# Substitutions in a minibinder against a colicin D immunity protein domain

The target is a colicin D immunity protein domain-containing protein from Sphingobacterium.

Target sequence: MTKGSTNTENTNFQKYLDLIRGFLSKEITSSVFETRFLQLRREDSQWMKSFSDHKGYRILDTLFLDVDEYVPDELYDLRDQFNINESELRKRLSAHLILLEQILL

Starting binder sequence: MSNKEKQIEIANKLLEIAKEENAPISTIKLYKAQIAEGKPKEFFDIIKKKVDYKKKFVSEEQIKLYNEFLELIKQ

Backbone model:
């Protein structure tokens, strides 16, 4: 195992969790969370390696897809069977945060 | 090239850009439109507000291709 990649993976994983915690605790809004979560994913140059080596990244990938379908409540359309509003996003993030925190242990 | 073939070509270009830039929203909408099987205009009318909202996360090149796709499906 190369020495540098483990440290990088741990640092980025914690950043994703901090964003999720900040959103669920209402320290940041859904709009701020959406922007920062997507930006962190875009900046994560080790994503493909982390996805292969780290169970938490498979969970994060699922959440990333949920955020891609997220819209503010005023844009929610019942005819769109794929959109996710803030209430649904909070439910999905809450459930998956429990799993992500278990991986830290 | 036919109108439908042009739609597929644009969808493939958007897919490749999304893979490189990790920004899939425009690509997902184009695939959903193609899946709508002869009702792409009706499908895009449903998701238009979401697409407009998500444009802030994609490049100007992706927006241009998306607009070209929208013109093709109006025909």
């Amino acid at each position: 195992m190369t020495k540098g990649s483990t440290n990088t993976e741990n640092t980025n994983f914690q950043k994703y969790l901090d964003l999720i915690r900040g959103f669920l605790s209402k320290e940041i809004t859904s709009s701020v969370f959406e922007t920062r979560f997507l930006q962190l994913r875009r900046e994560d140059s080790q994503w493909m390696k982390s996805f292969s080596d780290h169970k938490g990244y498979r969970i994060l990938d699922t959440l990333f897809l949920d955020v891609d379908e997220y819209v503010p409540d005023e844009l929610y359309d019942l005819r769109d069977q794929f959109n996710i509003n803030e209430s649904e996003l909070r439910k999905r993030l809450s459930a998956h945060l429990i799993l992500l925190e278990q991986i830290l242990l | 090239m036919s109108n439908k073939e042009k739609q597929i070509e644009i969808a493939n270009k958007l897919l490749e850009i999304a893979k490189e830039e990790n920004a899939p929203i425009s690509t997902i909408k184009l695939y959903k439109a193609q899946i709508a099987e002869g009702k792409p205009k009706e499908f895009f009318d449903i998701i238009k507000k979401k697409v407009d909202y998500k444009k802030k996360f994609v490049s100007e090149e992706q927006i241009k291709l998306y607009n070209e796709f929208l013109e093709l499906i109006k025909q």

All structures and effects described here are computational predictions, and none has been confirmed by experiment.

## K50N and Y53H

The first variant alters two helix 3 residues of the starting binder, the initial reference. K50 forms salt bridges with target E69 and D80 and lies against V71; Y53 hydrogen-bonds to target E34 and rests on P72 and L75. Calculations indicate that the pair strongly disfavors complex formation. No reliable pose emerges, so the lost charge and the smaller ring cannot be assessed separately.

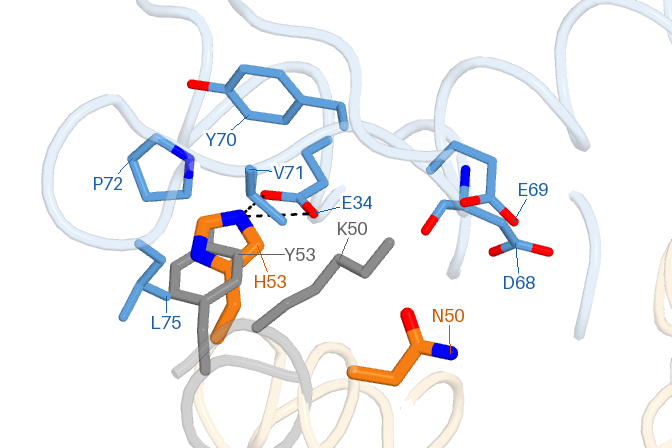
Y53H and K50N near target E34, E69, V71, P72 and L75, with old side chains gray, new ones orange and target residues blue. Throughout, dashed lines are the polar contacts of just the one model drawn; the discussion ignores those that don't recur across predictions.

## F57Y

Binder loop residue F57 sits against target E34, T35 and L38. With tyrosine here, the target is predicted to be bound far worse than by the reference. The complex cannot be placed with confidence; the added hydroxyl may be hard to accommodate in a snug, partly nonpolar site.

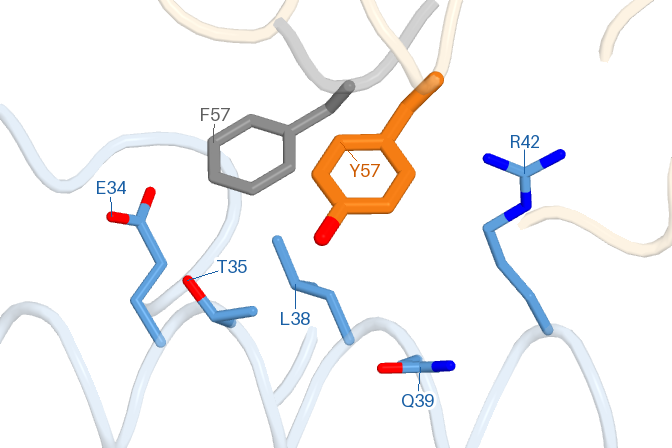
F57Y beside target E34, T35 and L38.

## N22I

Binder loop residue N22 only grazes target R41 and R42. The modelled effect of isoleucine is a probable gain in affinity, and this variant becomes the reference. I22 packs against target R42 and F64, while binder S26 gains hydrogen bonds to target D68. These additions apparently outweigh the loss of binder K50's salt bridge to target E69 and binder I46's contact with target D80.

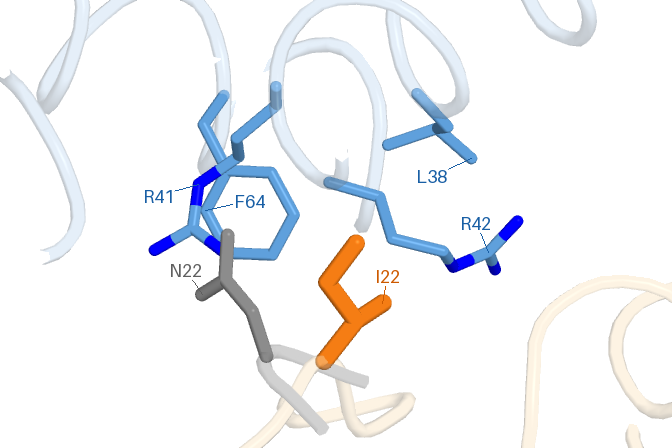
N22I near target R41, R42 and F64.

## A33Q

A33, in binder helix 2, lies at the fringe of target Q81 and F82. The predicted binding verdict on glutamine is unfavorable. Q33 hydrogen-bonds to Q81 and touches F82, but binder I22, S26 and K49 lose packing against target F64, D68 and L75, respectively. The local gain may come at the expense of fit elsewhere.

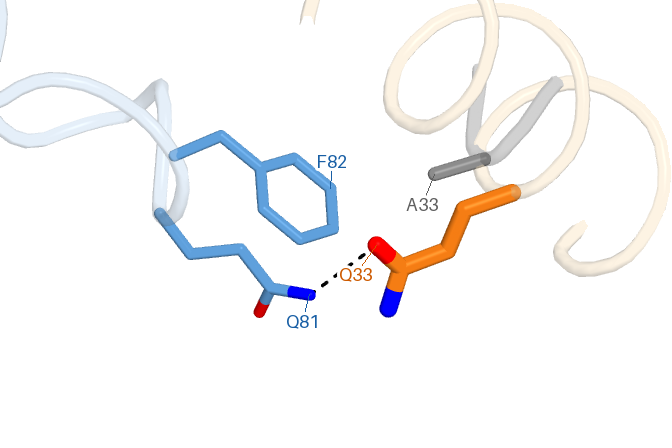
A33Q beside target Q81 and F82.

## K54L

K54, in binder helix 3, forms a salt bridge with target E34 and hydrogen-bonds to the backbone of target V67, D68 and Y70. Calculations indicate that leucine disfavors complex formation. L54 makes no stable contact, and binder I22 and K50 also lose interactions. This cluster of oxygen atoms likely needs lysine's charged amino group.

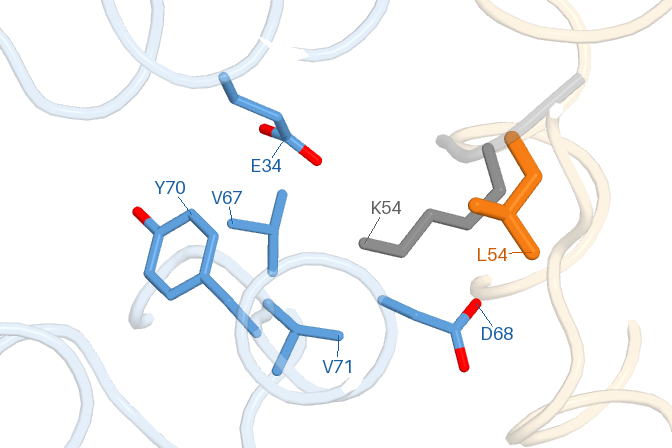
K54L near target E34, V67, D68 and Y70.

## I25Y and I46Y

Binder loop residue I25 hydrogen-bonds through its backbone to target D68, and I46 in helix 3 rests against target D77 and R79. Following both substitutions, the target is expected to be bound much worse. No dependable pose is obtained, and either bulky ring could be responsible.

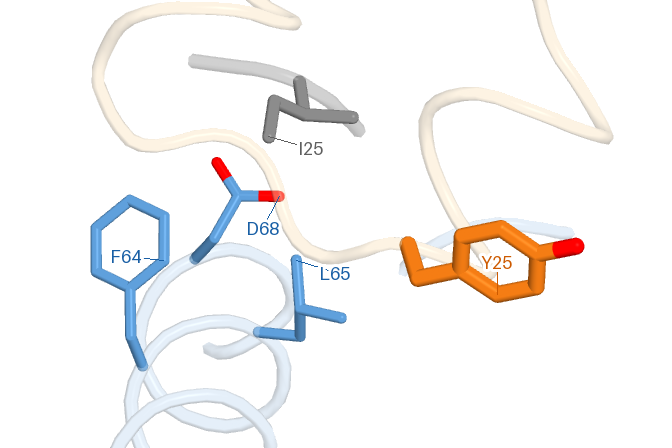
I25Y near target F64, L65 and D68, with the variant laid onto the earlier design's pose.

## Q7M and I22R

Q7, in binder helix 1, has no stable target contact, whereas I22 packs against target R42 and F64. The pair is predicted to raise affinity, and both substitutions are carried forward. R22 lies along target R41, R42, W47 and M48 and hydrogen-bonds with R41, involving the backbone of each. Its reach and hydrogen bonding plausibly offset the like charge of R41. M7 makes no stable contact, but its contribution is not isolated.

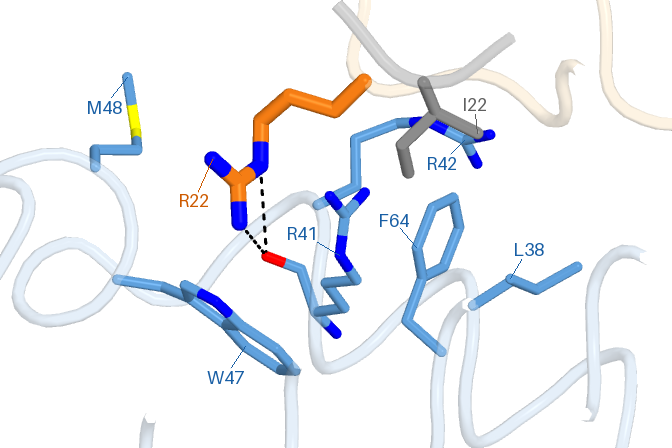
I22R among target R41, R42, W47, M48 and F64.

## K29N and A33V

In binder helix 2, K29 lies against target F82, and A33 skims Q81 and F82. The computed binding verdict on the pair is unfavorable. V33 now packs against F82, but N29 scarcely reaches it, and binder K50 loses its hydrogen bond to the F82 backbone. New salt bridges from binder D45 and K50 to target R79 and E69, respectively, apparently do not compensate.

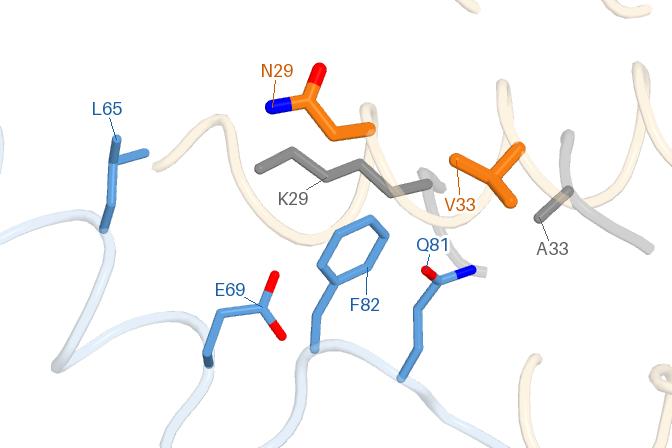
K29N and A33V near target E69, Q81 and F82.

## R22N and K29N

Binder R22 engages the patch around target R41, and K29 covers target F82. Calculations indicate that placing asparagine at both positions strongly disfavors complex formation. The resulting pose is too uncertain to interpret, although shortening both side chains plausibly weakens two separate contact sites.

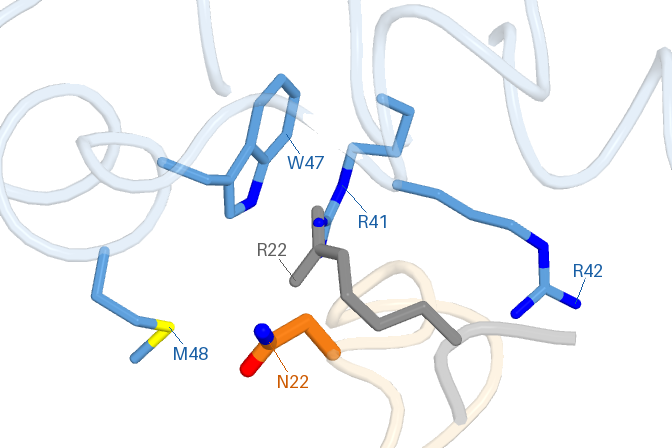
R22N near target R41, R42, W47 and M48.

## A33Q with R22 present

Binder A33, still marginal to target Q81 and F82, is again replaced by glutamine. The target is predicted to be bound about as well as by the reference, which is retained. Q33 makes the same contacts as before, and binder L30 gains packing against target F82. The earlier losses do not recur, suggesting that the cost depends on the surrounding sequence.

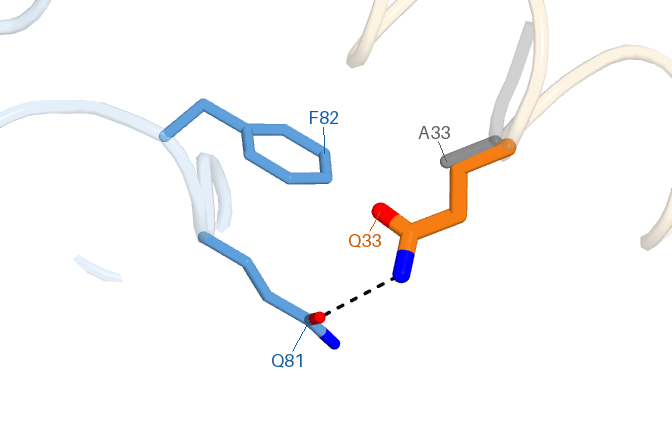
A33Q next to target Q81 and F82.

## T27V

T27, in binder helix 2, makes no stable contact with the target. Modelling points to a probable gain in affinity with valine, which enters the reference. V27 makes no stable contact either, so the interface does not explain the result; an effect on the binder's own packing is possible.

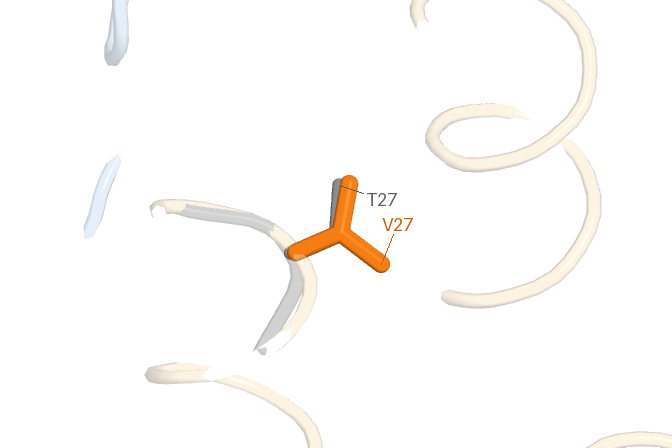
T27V, with no target residue close enough to be drawn.

## A23F and K50N

Binder loop residue A23 brushes target F64. K50 touches target V71, forms a salt bridge with D80 and hydrogen-bonds to the F82 backbone. The predicted binding verdict on the pair is strongly unfavorable. F23 makes only glancing contacts, N50 keeps just a hydrogen bond to D80, and binder R22 loses its hydrogen bonds to target R41. Both the missing charge and the bulkier loop may contribute.

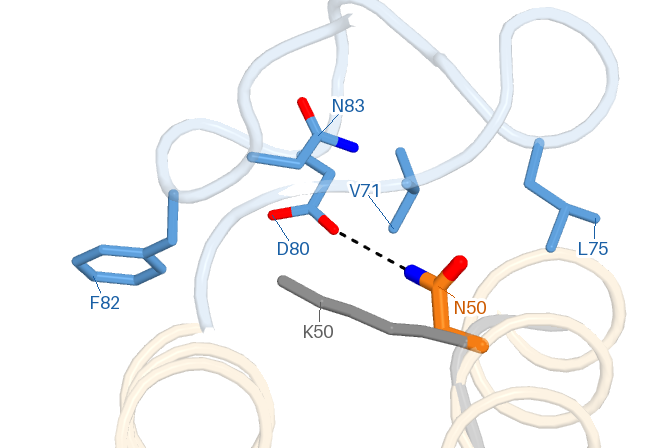
K50N near target V71, D80 and F82.

## K29F and E42K

Binder K29 rests on target F82, while E42 in helix 3 is at the edge of target R79. Calculations indicate that the two substitutions strongly disfavor complex formation. Neither new residue holds a target contact, and binder R22 and K50 each lose a hydrogen bond to the target backbone. F29 fails to pair with F82, and K42 may be repelled by R79.

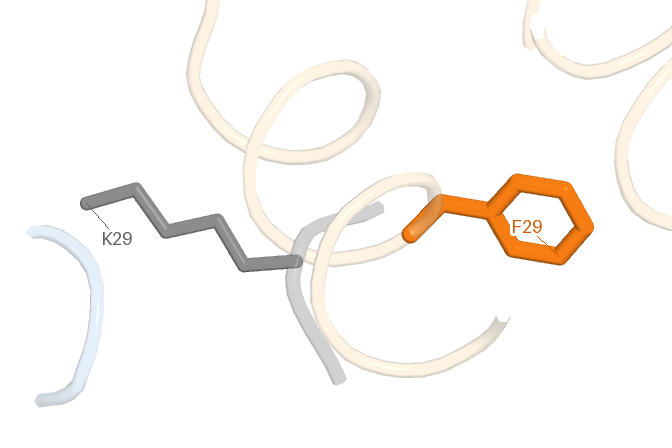
K29F, with the old binder laid onto the new pose and no target residue close enough to be drawn.

## R22Q and K29L

Binder R22 contacts target R41, W47 and M48, and K29 contacts target F82. Following these substitutions, the target is expected to be bound far worse. Q22 retains only a hydrogen bond to R41, and L29 loses touch with F82. Reduced reach at both sites likely outweighs a new salt bridge between binder D45 and target R79.

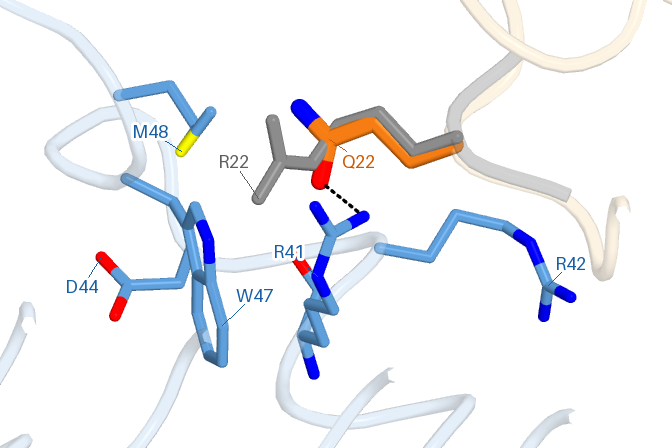
R22Q near target R41, W47 and M48.

## S26L and K54Y

S26, in binder helix 2, hydrogen-bonds to target D68 through both side chain and backbone; K54 links target E34 with the backbone of V67, D68 and Y70. The modelled effect is a large loss in affinity. L26 keeps its packing and backbone bond but has no hydroxyl, while Y54 still reaches the D68 and Y70 backbone but cannot form the salt bridge. Added packing of binder I25 against target F64 and L65 seems a poor exchange for these polar contacts.

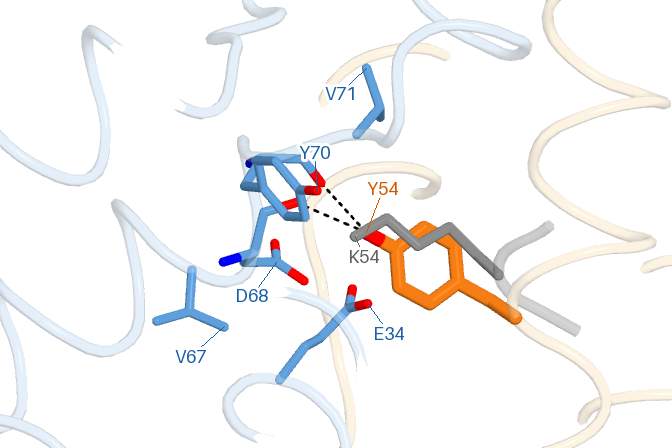
K54Y near target E34, V67, D68 and Y70.

## K29Y and A33L

Binder K29 packs against target F82, with A33 at the margin of Q81 and F82. The computed binding verdict on this pair is unfavorable. Y29 preserves the F82 contact and L33 packs against both target residues, so the contacts offer no clear explanation.

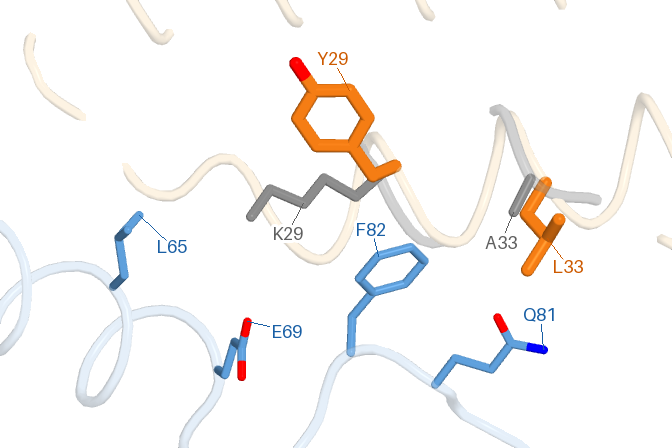
A33L and K29Y near target Q81 and F82.

## G38D

Binder loop residue G38 has no stable target contact. Calculations indicate that aspartate is neutral toward complex formation, and glycine is kept. D38 also stays clear of the target, consistent with the lack of effect.

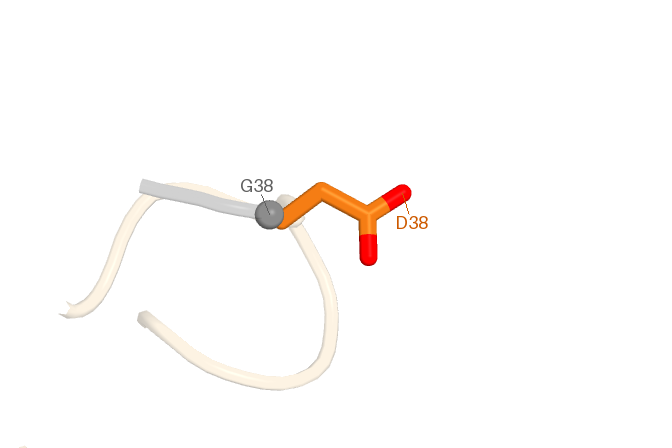
G38D, with no target residue close enough to be drawn.

## Y31M and F44Y

Neither Y31 in binder helix 2 nor F44 in helix 3 holds a target contact. Following both substitutions, the target is predicted to be bound better, and the variant becomes the reference. The new residues also lack stable contacts, but binder R22 gains a hydrogen bond to the backbone of target D44. Repacking within the binder may be responsible, though neither substitution is tested alone.

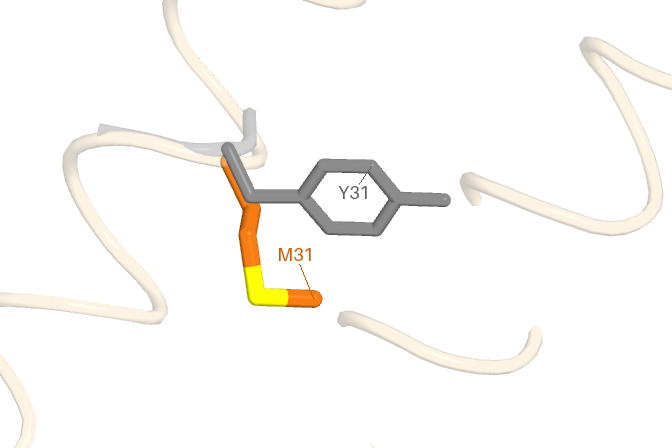
Y31M, with no target residue close enough to be drawn.

## E37S and F57R

E37, in binder helix 2, grazes target Q81. F57 packs against target E34, T35 and L38, and its backbone hydrogen-bonds to target R42. Modelling suggests a loss in affinity, so neither substitution is kept. R57 adds a salt bridge to E34 and hydrogen bonds to target S31 and T35, but S37 loses its contact and binder R22 loses its bond to target D44. The added polar contacts may not replace the ring's fit, although E37S could share the cost.

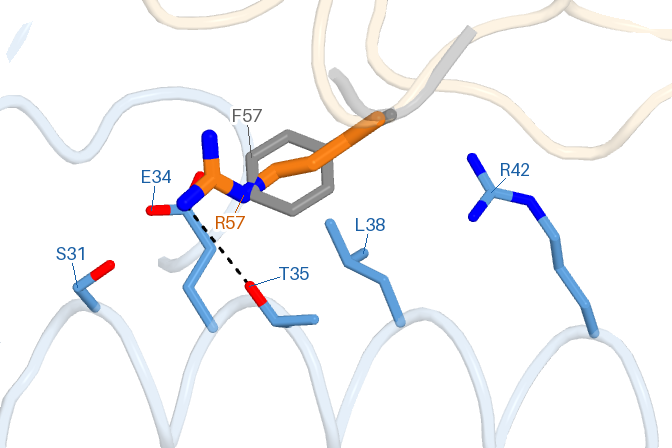
F57R among target S31, E34, T35, L38 and R42.

## Final design and what the predictions favor

The best design carries Q7M, N22R, T27V, Y31M and F44Y. It has a confidently modelled interface and is predicted to bind far better than the starting binder.

Final binder sequence: MSNKEKMIEIANKLLEIAKEERAPISVIKLMKAQIAEGKPKEFYDIIKKKVDYKKKFVSEEQIKLYNEFLELIKQ

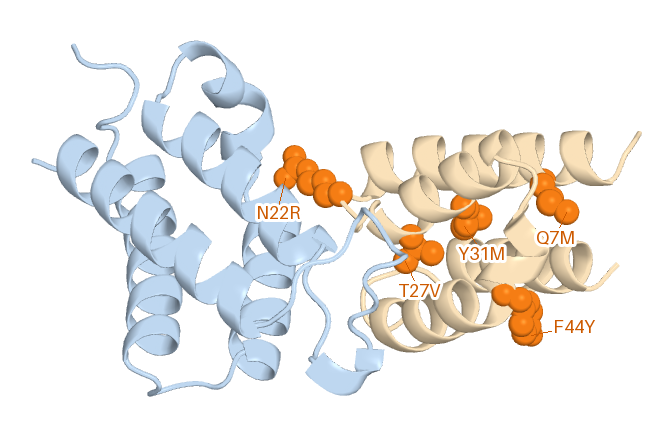
The final complex, with the target pale blue, the binder pale orange and side chains that differ from the start as orange spheres.

The predictions favor lysines at binder positions 50 and 54, facing target D80, E34 and nearby backbone oxygens. They favor tyrosine at 53, against target E34, P72 and L75, and phenylalanine at 57, against target T35 and L38, where even an added hydroxyl is costly. Target D68 is well matched by serine at 26 and the backbone at 25. Position 22 fares best with a long hydrogen-bond donor, arginine, reaching the target backbone at R41, R42 and D44. Around target F82, lysine at 29 and alanine at 33 are never improved upon, although position 29 is changed only alongside other substitutions.

The predictions argue against removing the lysine charges, shortening residue 22, or adding bulk at 23, 25, 33 and 46, though much of this evidence comes from paired substitutions. Extra contacts alone do not ensure a predicted gain, while changes without direct target contact, at 27 and jointly at 31 and 44, can provide one.